Refining a minibinder against a DUF86 domain-containing protein

The starting design was a helical minibinder of 65 residues, set with its first and third helices against a DUF86 domain-containing protein from the TACK group. All structures and binding outcomes here were predicted by computer, and none was measured.

Target sequence: MPPPGVKARIDRFWRALKRISQIKARGLENFTSNEDLVDAGERNLQVAVEALIDVGEFLIARMNWRTPKSYRDIGVVLGEGKVLSSKELKLFEEAVKLRNVLIHNYVYMAAEEVYQSLERLETGLNNVMCTFLDFMEKQGLDP

Starting binder sequence: PPKTPEEKAELFRQFIERARALRPVMSRKQAGAFIRELPPGMDEEDEEFLDDVLSVFWPGKSPDQ

Predicted starting complex, target first:
């Protein structure tokens, strides 16, 4: 039986993605003029990406593939295993890089940059998680 | 080279403000080459982070684009 923690991470991802969609729908001007929305956008992007990282690590461990050297390397291992298409791999790598920028202690993204990230990544994040879930089902790796 | 974490953070802020200013007028490749000549004393981890910033500012572009 797979550990129940992966299901919780998948549930967290969907909740974060729903918030991303809601925040994005407020529009750029409402977003950039509201510090609470900007903070929520940043937090939900971080949570969504970290959930994808966690699920990616789960897949790698269950397939007994090589241990990634870093979060950036997770995408490489998944690409070697043909879990992600080239387009999905590029999106996953972009998401990891965004997360690294978001968590940096002395550097803040401008509100417009955060909003552009919400717009750019929402669909791709959704697609990567769906691909992870389809792979799990095909491999019998139920969460 | 920066002597304190606060000085290093200020160099990162300056780099990021420069990258932000260059987005409308340069490709990622051009901006990367130009900006990297400005921050002195960067180690490998610093360069990886600054590359992450460029990737966020030029989404979908590699360092060669």

Residues numbered up to 65 below belong to the binder, and higher numbers to the target. In helix 1, A9, F12 and I16 rested against a target loop, at Y106, H104 and V107 respectively, while R20 and R23 formed salt bridges with E113. In helix 3, F49 lay against V101, H104 and V107, V56 against L98, V101 and M109, and F57 against E113. E48 and D52 paired with the target's R72, and D52 also touched K97 and hydrogen-bonded to N100. Beyond the helix, P59 met R120 and the backbone of G60 bonded to E94. Each trial was built on and compared with the working design, the best found up to that point.

Trial 1 changed F to W at position 12, and predicted affinity improved. The phenylalanine had leaned on the target's H104, whereas the tryptophan reached V107. Its broader ring probably covered this loop more fully. In helix 3, D51 gained a salt bridge with K97 and D52 settled against N100. This variant became the working design.

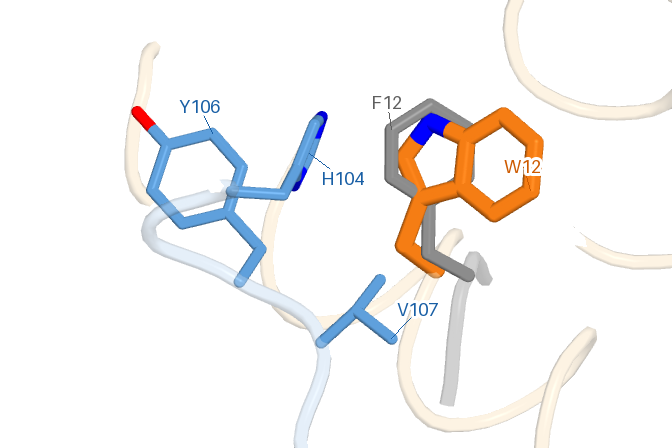
F to W at position 12 beside target H104, Y106 and V107, with the old side chain gray, the new one orange and target residues blue. Throughout, dashed lines are the polar contacts of just the one model drawn; the description keeps to bonds found in a majority of the models.

Trial 2 combined R to G at position 20, R to Q at 23, D to Y at 52 and F to M at 57. These mutations were predicted to weaken binding greatly. The arginine bridges to E113 vanished, and Y52 lay on K97, L98 and V101 without the aspartate's bonds to R72 and N100. M57 met Y108 instead of E113. The binder sat in a different pose, plausibly because charged anchors on both helices were gone.

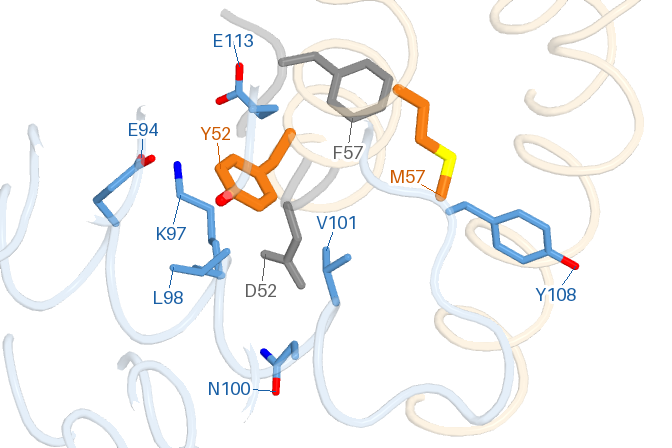
D to Y at position 52 and F to M at 57, with target K97, L98, V101, Y108 and E113.

Trial 3 introduced P to V at position 5, R to H at 20, E to K at 48 and D to Q at 52. The variant was computed to be strongly affinity-lowering. No reliable placement emerged, so explanations rest on the old contacts. Histidine is shorter than the arginine that had reached E113 and the Y108 backbone, and the acidic pair facing R72 had become a neutral residue and a potentially repelling lysine.

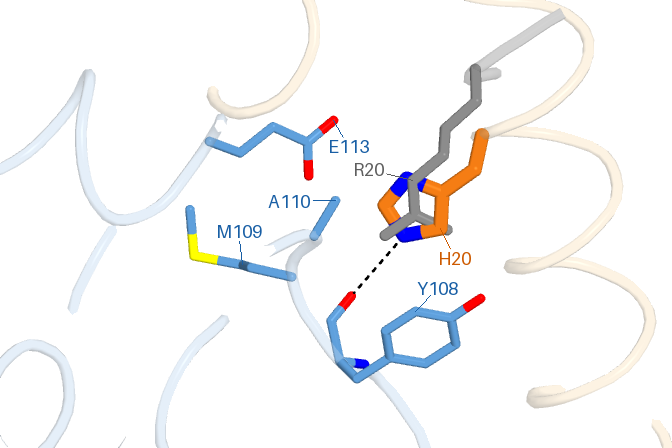
R to H at position 20, near target Y108, M109, A110 and E113.

Trial 4 made I to L at position 16, D to W at 52, S to W at 55 and G to V at 60. The set appeared highly unfavorable to predicted binding. The model could not settle on a pose. D52 and S55 had both lain against K97, so tryptophans there may have crowded the interface as well as removing the aspartate's polar bonds.

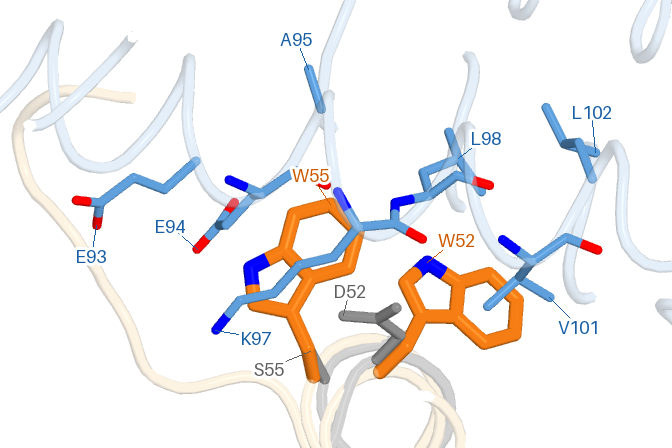
D to W at position 52 and S to W at 55, laid onto the earlier design's pose near target E94, K97, L98 and V101.

Trial 5 grafted F to L at position 49 and D to Q at 52 onto the working design, sharply loosening its modelled grip. The binder's position was left uncertain. The pair removed both the ring lying across V101, H104 and V107 and the charge that engaged R72, and either loss could have mattered.

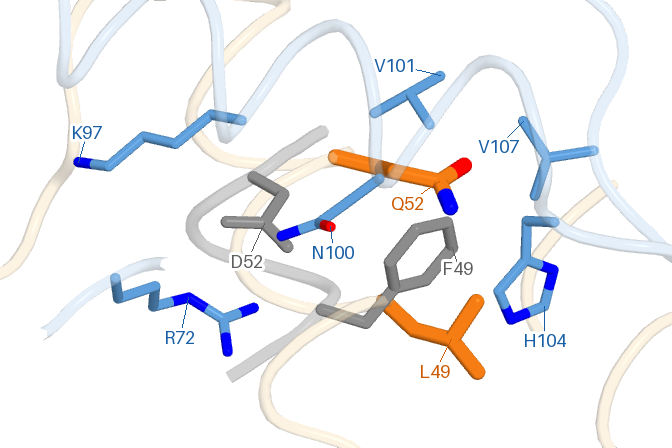
F to L at position 49 and D to Q at 52, laid onto the earlier design's pose near target R72, N100, V101 and H104.

Trial 6 changed P to E at position 5 and F to K at 34, after which predicted affinity rose. Position 5 only grazed Y106 before and after, and position 34, in helix 2, had no lasting contact with the target. Elsewhere, W12 picked up H104 and G60 regained its backbone bond to E94. The mutated residues' own contacts did not explain the gain. Both were carried forward.

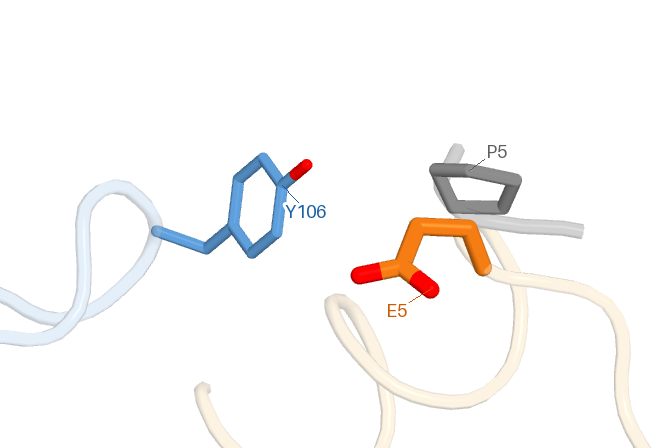
P to E at position 5, beside target Y106.

Trial 7 brought together E to P at position 5, W to F at 12, V to T at 25 and S to G at 55. Binding was predicted to be much weaker. F12 still touched H104, but G55 gave up the serine's contact with K97. Although V56 now met that lysine, the D51 bridge to it and the close fit of D52 against N100 were lost. Both had arrived with W12, suggesting that its reversal contributed.

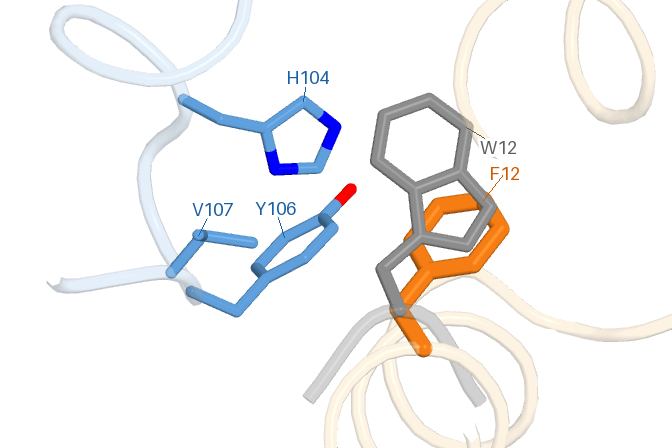
W to F at position 12, with target H104, Y106 and V107.

Trial 8 tested I to L at position 16 alone, and the model classed it as affinity-lowering. Leucine touched V107 just as isoleucine had, while E5 and K8 gained contacts with Y106, and W12 with V107. These contacts did not account for the decline, and the working design kept its isoleucine.

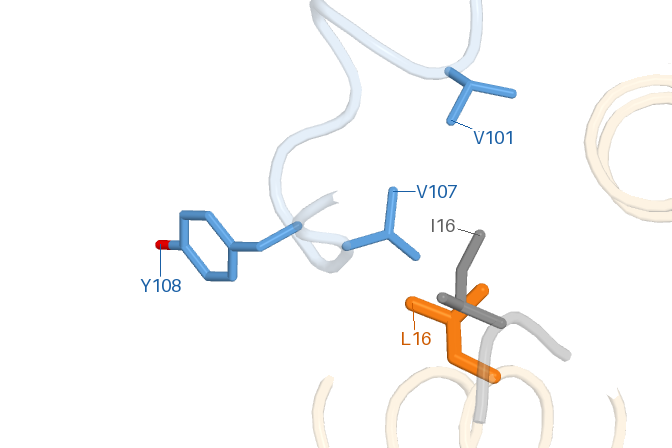
I to L at position 16, near target V101, V107 and Y108.

Trial 9 combined I to L at position 16, R to L at 18, P to L at 39 and S to G at 55. Together they seemed favorable to predicted binding. L16 now reached M109 as well as V107, G55 merely brushed K97, and positions 18 and 39 stayed clear of the target. R13 gained a hydrogen bond to the Y106 backbone and a contact with V107, and V56 met K97. The contacts of R23 with E113, F49 with V107 and G60 with E94 were lost.

Since L16 alone had scored lower, its value probably depended on its companions, perhaps through a small shift in how the helices sat. All four mutations entered the working design.

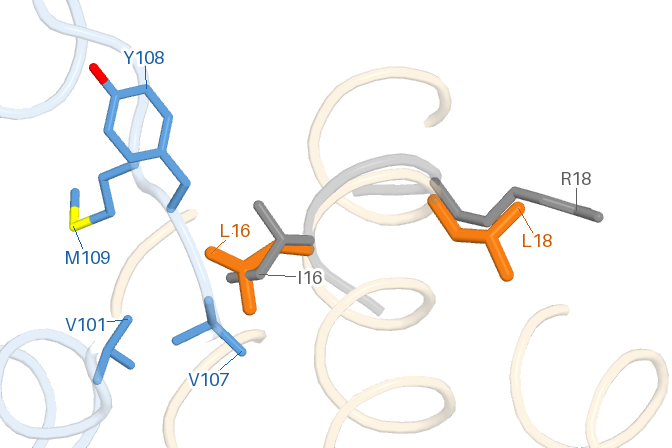
I to L at position 16 and R to L at 18, with target V101, V107, Y108 and M109.

Trial 10 grafted in F to H at position 49, which greatly loosened the predicted grip. Phenylalanine had covered V101 and H104, but histidine held no consistent contact. W12 and R13 also let go of Y106, despite new backbone bonds at R72 and E94. A smaller, more polar ring apparently suited this patch poorly.

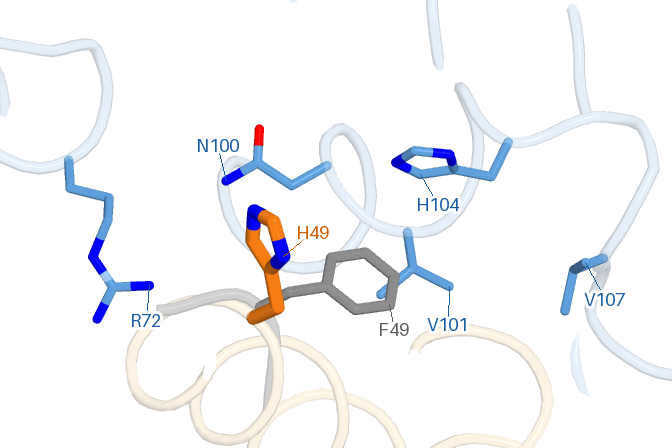
F to H at position 49, near target R72, N100, V101, H104 and V107.

Trial 11 changed L to T at position 16 and D to E at 52, and computed affinity fell steeply. No dependable pose was found. Threonine offered less nonpolar surface to V107 and M109, while glutamate kept the charge but had an extra carbon that may have misplaced it relative to R72 and N100.

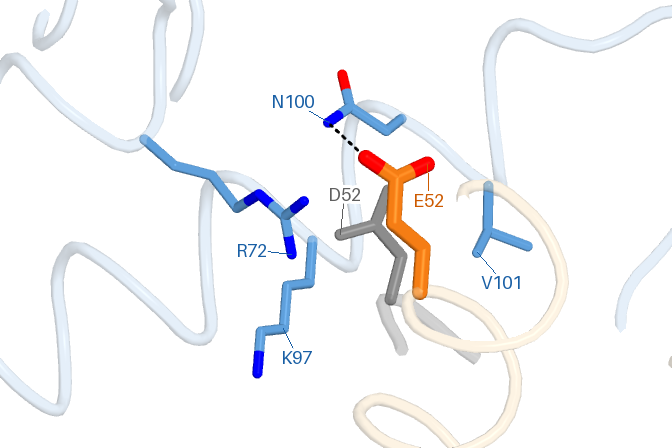
D to E at position 52, with target R72, K97, N100 and V101.

Trial 12 paired F to Y at position 57 with G to D at 60, and these were predicted to weaken binding. Tyrosine kept the ring's contact with E113, and R23 recovered its bridge there. However, where glycine had skimmed R120, D60 put a negative charge close to the target's E94. Repulsion was a likely cause, although the mutations were not separated.

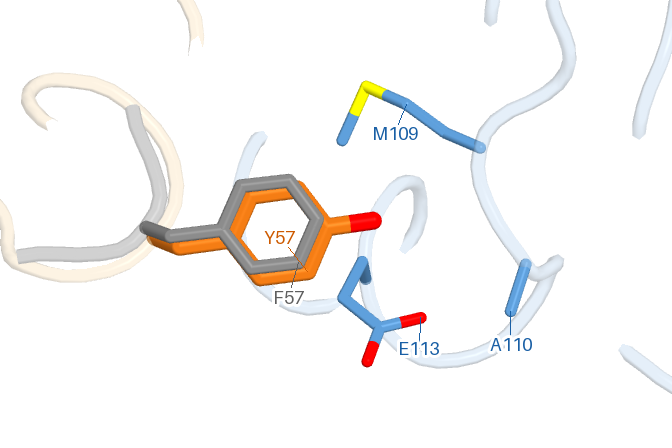
F to Y at position 57, beside target M109, A110 and E113.

Trial 13 introduced D to E at position 52, V to M at 53, V to L at 56 and P to D at 59. The variant was modelled as severely affinity-lowering. It had no trustworthy placement. V56 had fitted against K97, L98 and M109, and V53 had just reached V101, so longer side chains may have overfilled this face. The mutations also lengthened the acid facing R72 and removed the proline lying on R120.

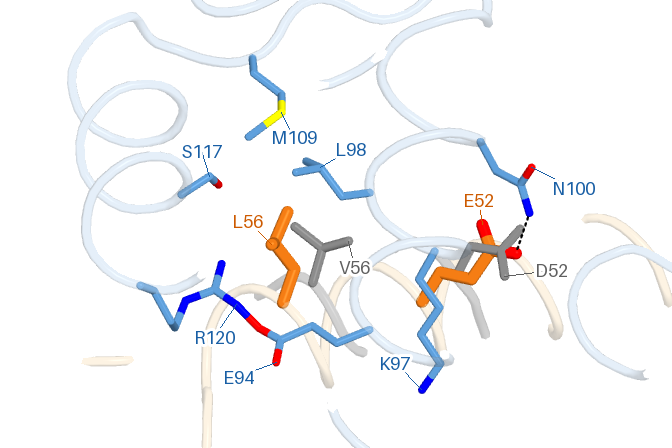
V to L at position 56 and D to E at 52, near target K97, L98, N100 and M109.

Trial 14 placed F to L at position 49 on its own, and this appeared very unfavorable to predicted binding. Leucine retained H104 but lost V101. In helix 1, R13 lost its bond to Y106 and L16 parted from M109. Hydrophobicity alone was evidently insufficient, and the broad, flat ring may have helped seat both helices.

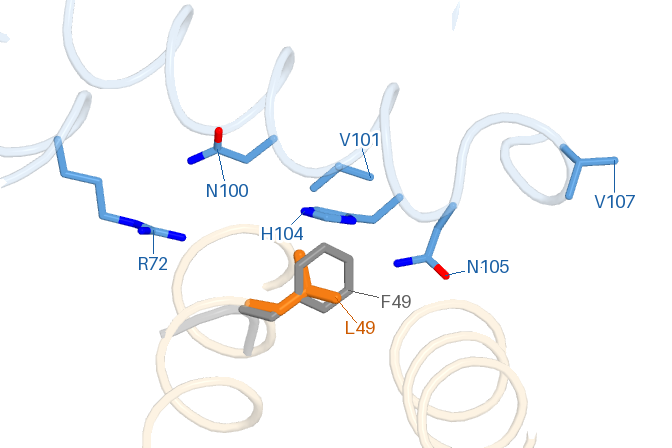
F to L at position 49, with target N100, V101, H104 and V107.

Trial 15 grafted on F to Y at position 49 and G to F at 60, loosening the modelled grip. Tyrosine preserved the contacts with V101 and H104 and added a hydrogen bond to the V101 backbone. F60 spread over K90, L91, E94 and R120, where glycine had hardly touched. The added contacts did not explain the result, though burying a hydroxyl or restricting a flexible loop can carry a cost.

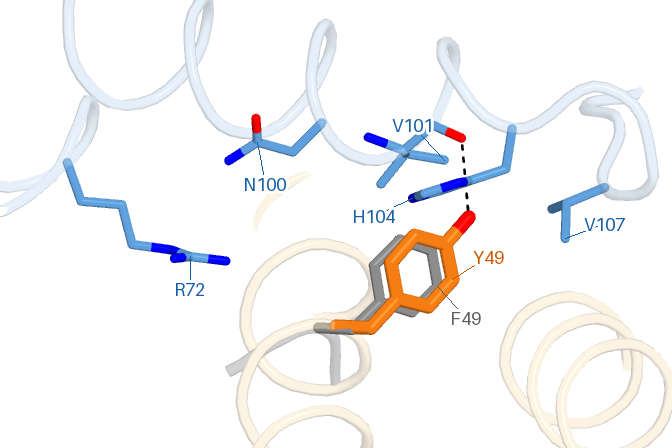
F to Y at position 49, near target R72, N100, V101, H104 and V107.

Trial 16 changed D to S at position 51, and predicted affinity was essentially unchanged. The salt bridge with K97 disappeared with nothing in its place, suggesting that it had contributed little, as is common for charge pairs exposed to water. The working design retained D51.

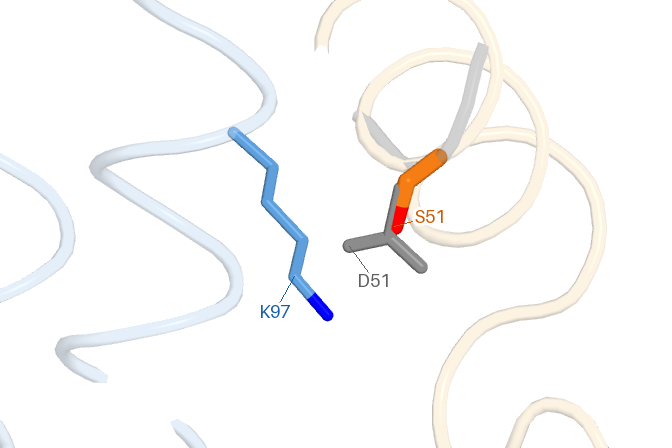
D to S at position 51, beside target K97.

Trial 17 combined W to Y at position 12, R to M at 13, F to L at 49 and D to N at 52. These were predicted to weaken binding substantially. Y12 kept H104 and Y106 and added V107, but M13 could not supply the arginine's bond to the Y106 backbone. L49 again lost V101. N52 stayed against K97 and N100 without bonding to R72 or N100, although D51 took up a bridge to R72. L49 had been costly alone and probably explained part of the drop.

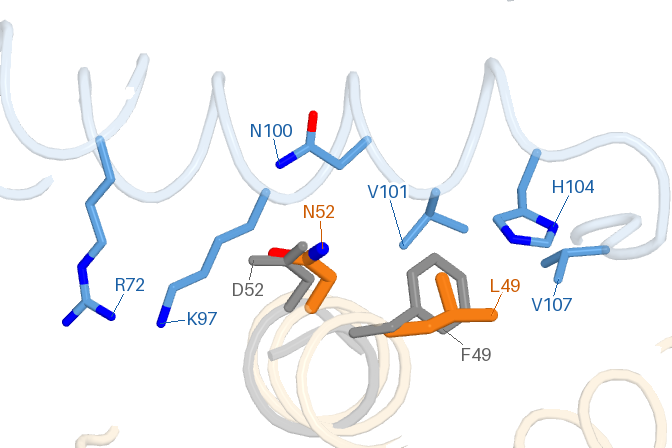
D to N at position 52 and F to L at 49, with target R72, K97, N100, V101 and H104.

The best design overall came from trial 9, with a confidently modelled interface and far stronger predicted binding than the start. It carried E5, W12, L16, L18, K34, L39 and G55.

Final binder sequence: PPKTEEEKAELWRQFLELARALRPVMSRKQAGAKIRELLPGMDEEDEEFLDDVLGVFWPGKSPDQ

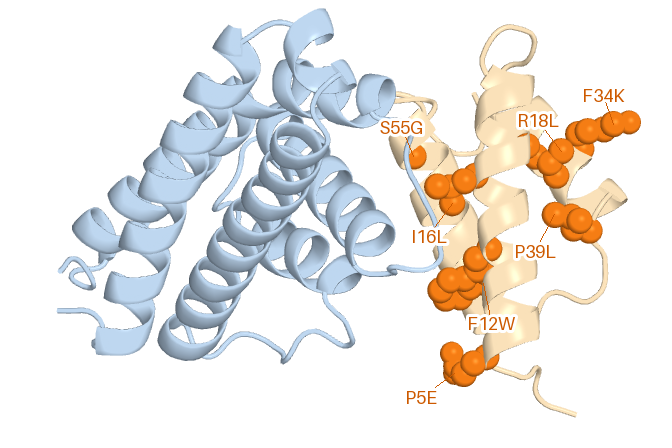
The final complex, with the target pale blue, the binder pale orange and side chains that differ from the start as orange spheres.

The predictions favored a binder that covered the target's surface from V101 to M109 with nonpolar side chains and flanked it with complementary charges. The clearest preferences were tryptophan over phenylalanine at position 12, against the H104 to V107 loop, and phenylalanine at 49, against V101 and H104. Position 16 suited a branched hydrophobe facing V107, with leucine favored only alongside other mutations. V56, F57 and P59 completed the packing against L98, M109, E113 and R120.

Among polar contacts, the favored design used arginines at 13 and 20 to reach the loop backbone, with R20 also pairing with E113, and acids at 48 and 52 to meet R72. Every variant lacking D52 fared far worse, suggesting that a short acid fits best there, although it was never mutated alone. The D51 bridge appeared dispensable. The predictions argued against leucine or histidine at 49 and, less directly, against extra bulk along the contact face of helix 3 or an acidic or large residue at 60, near the target's E94.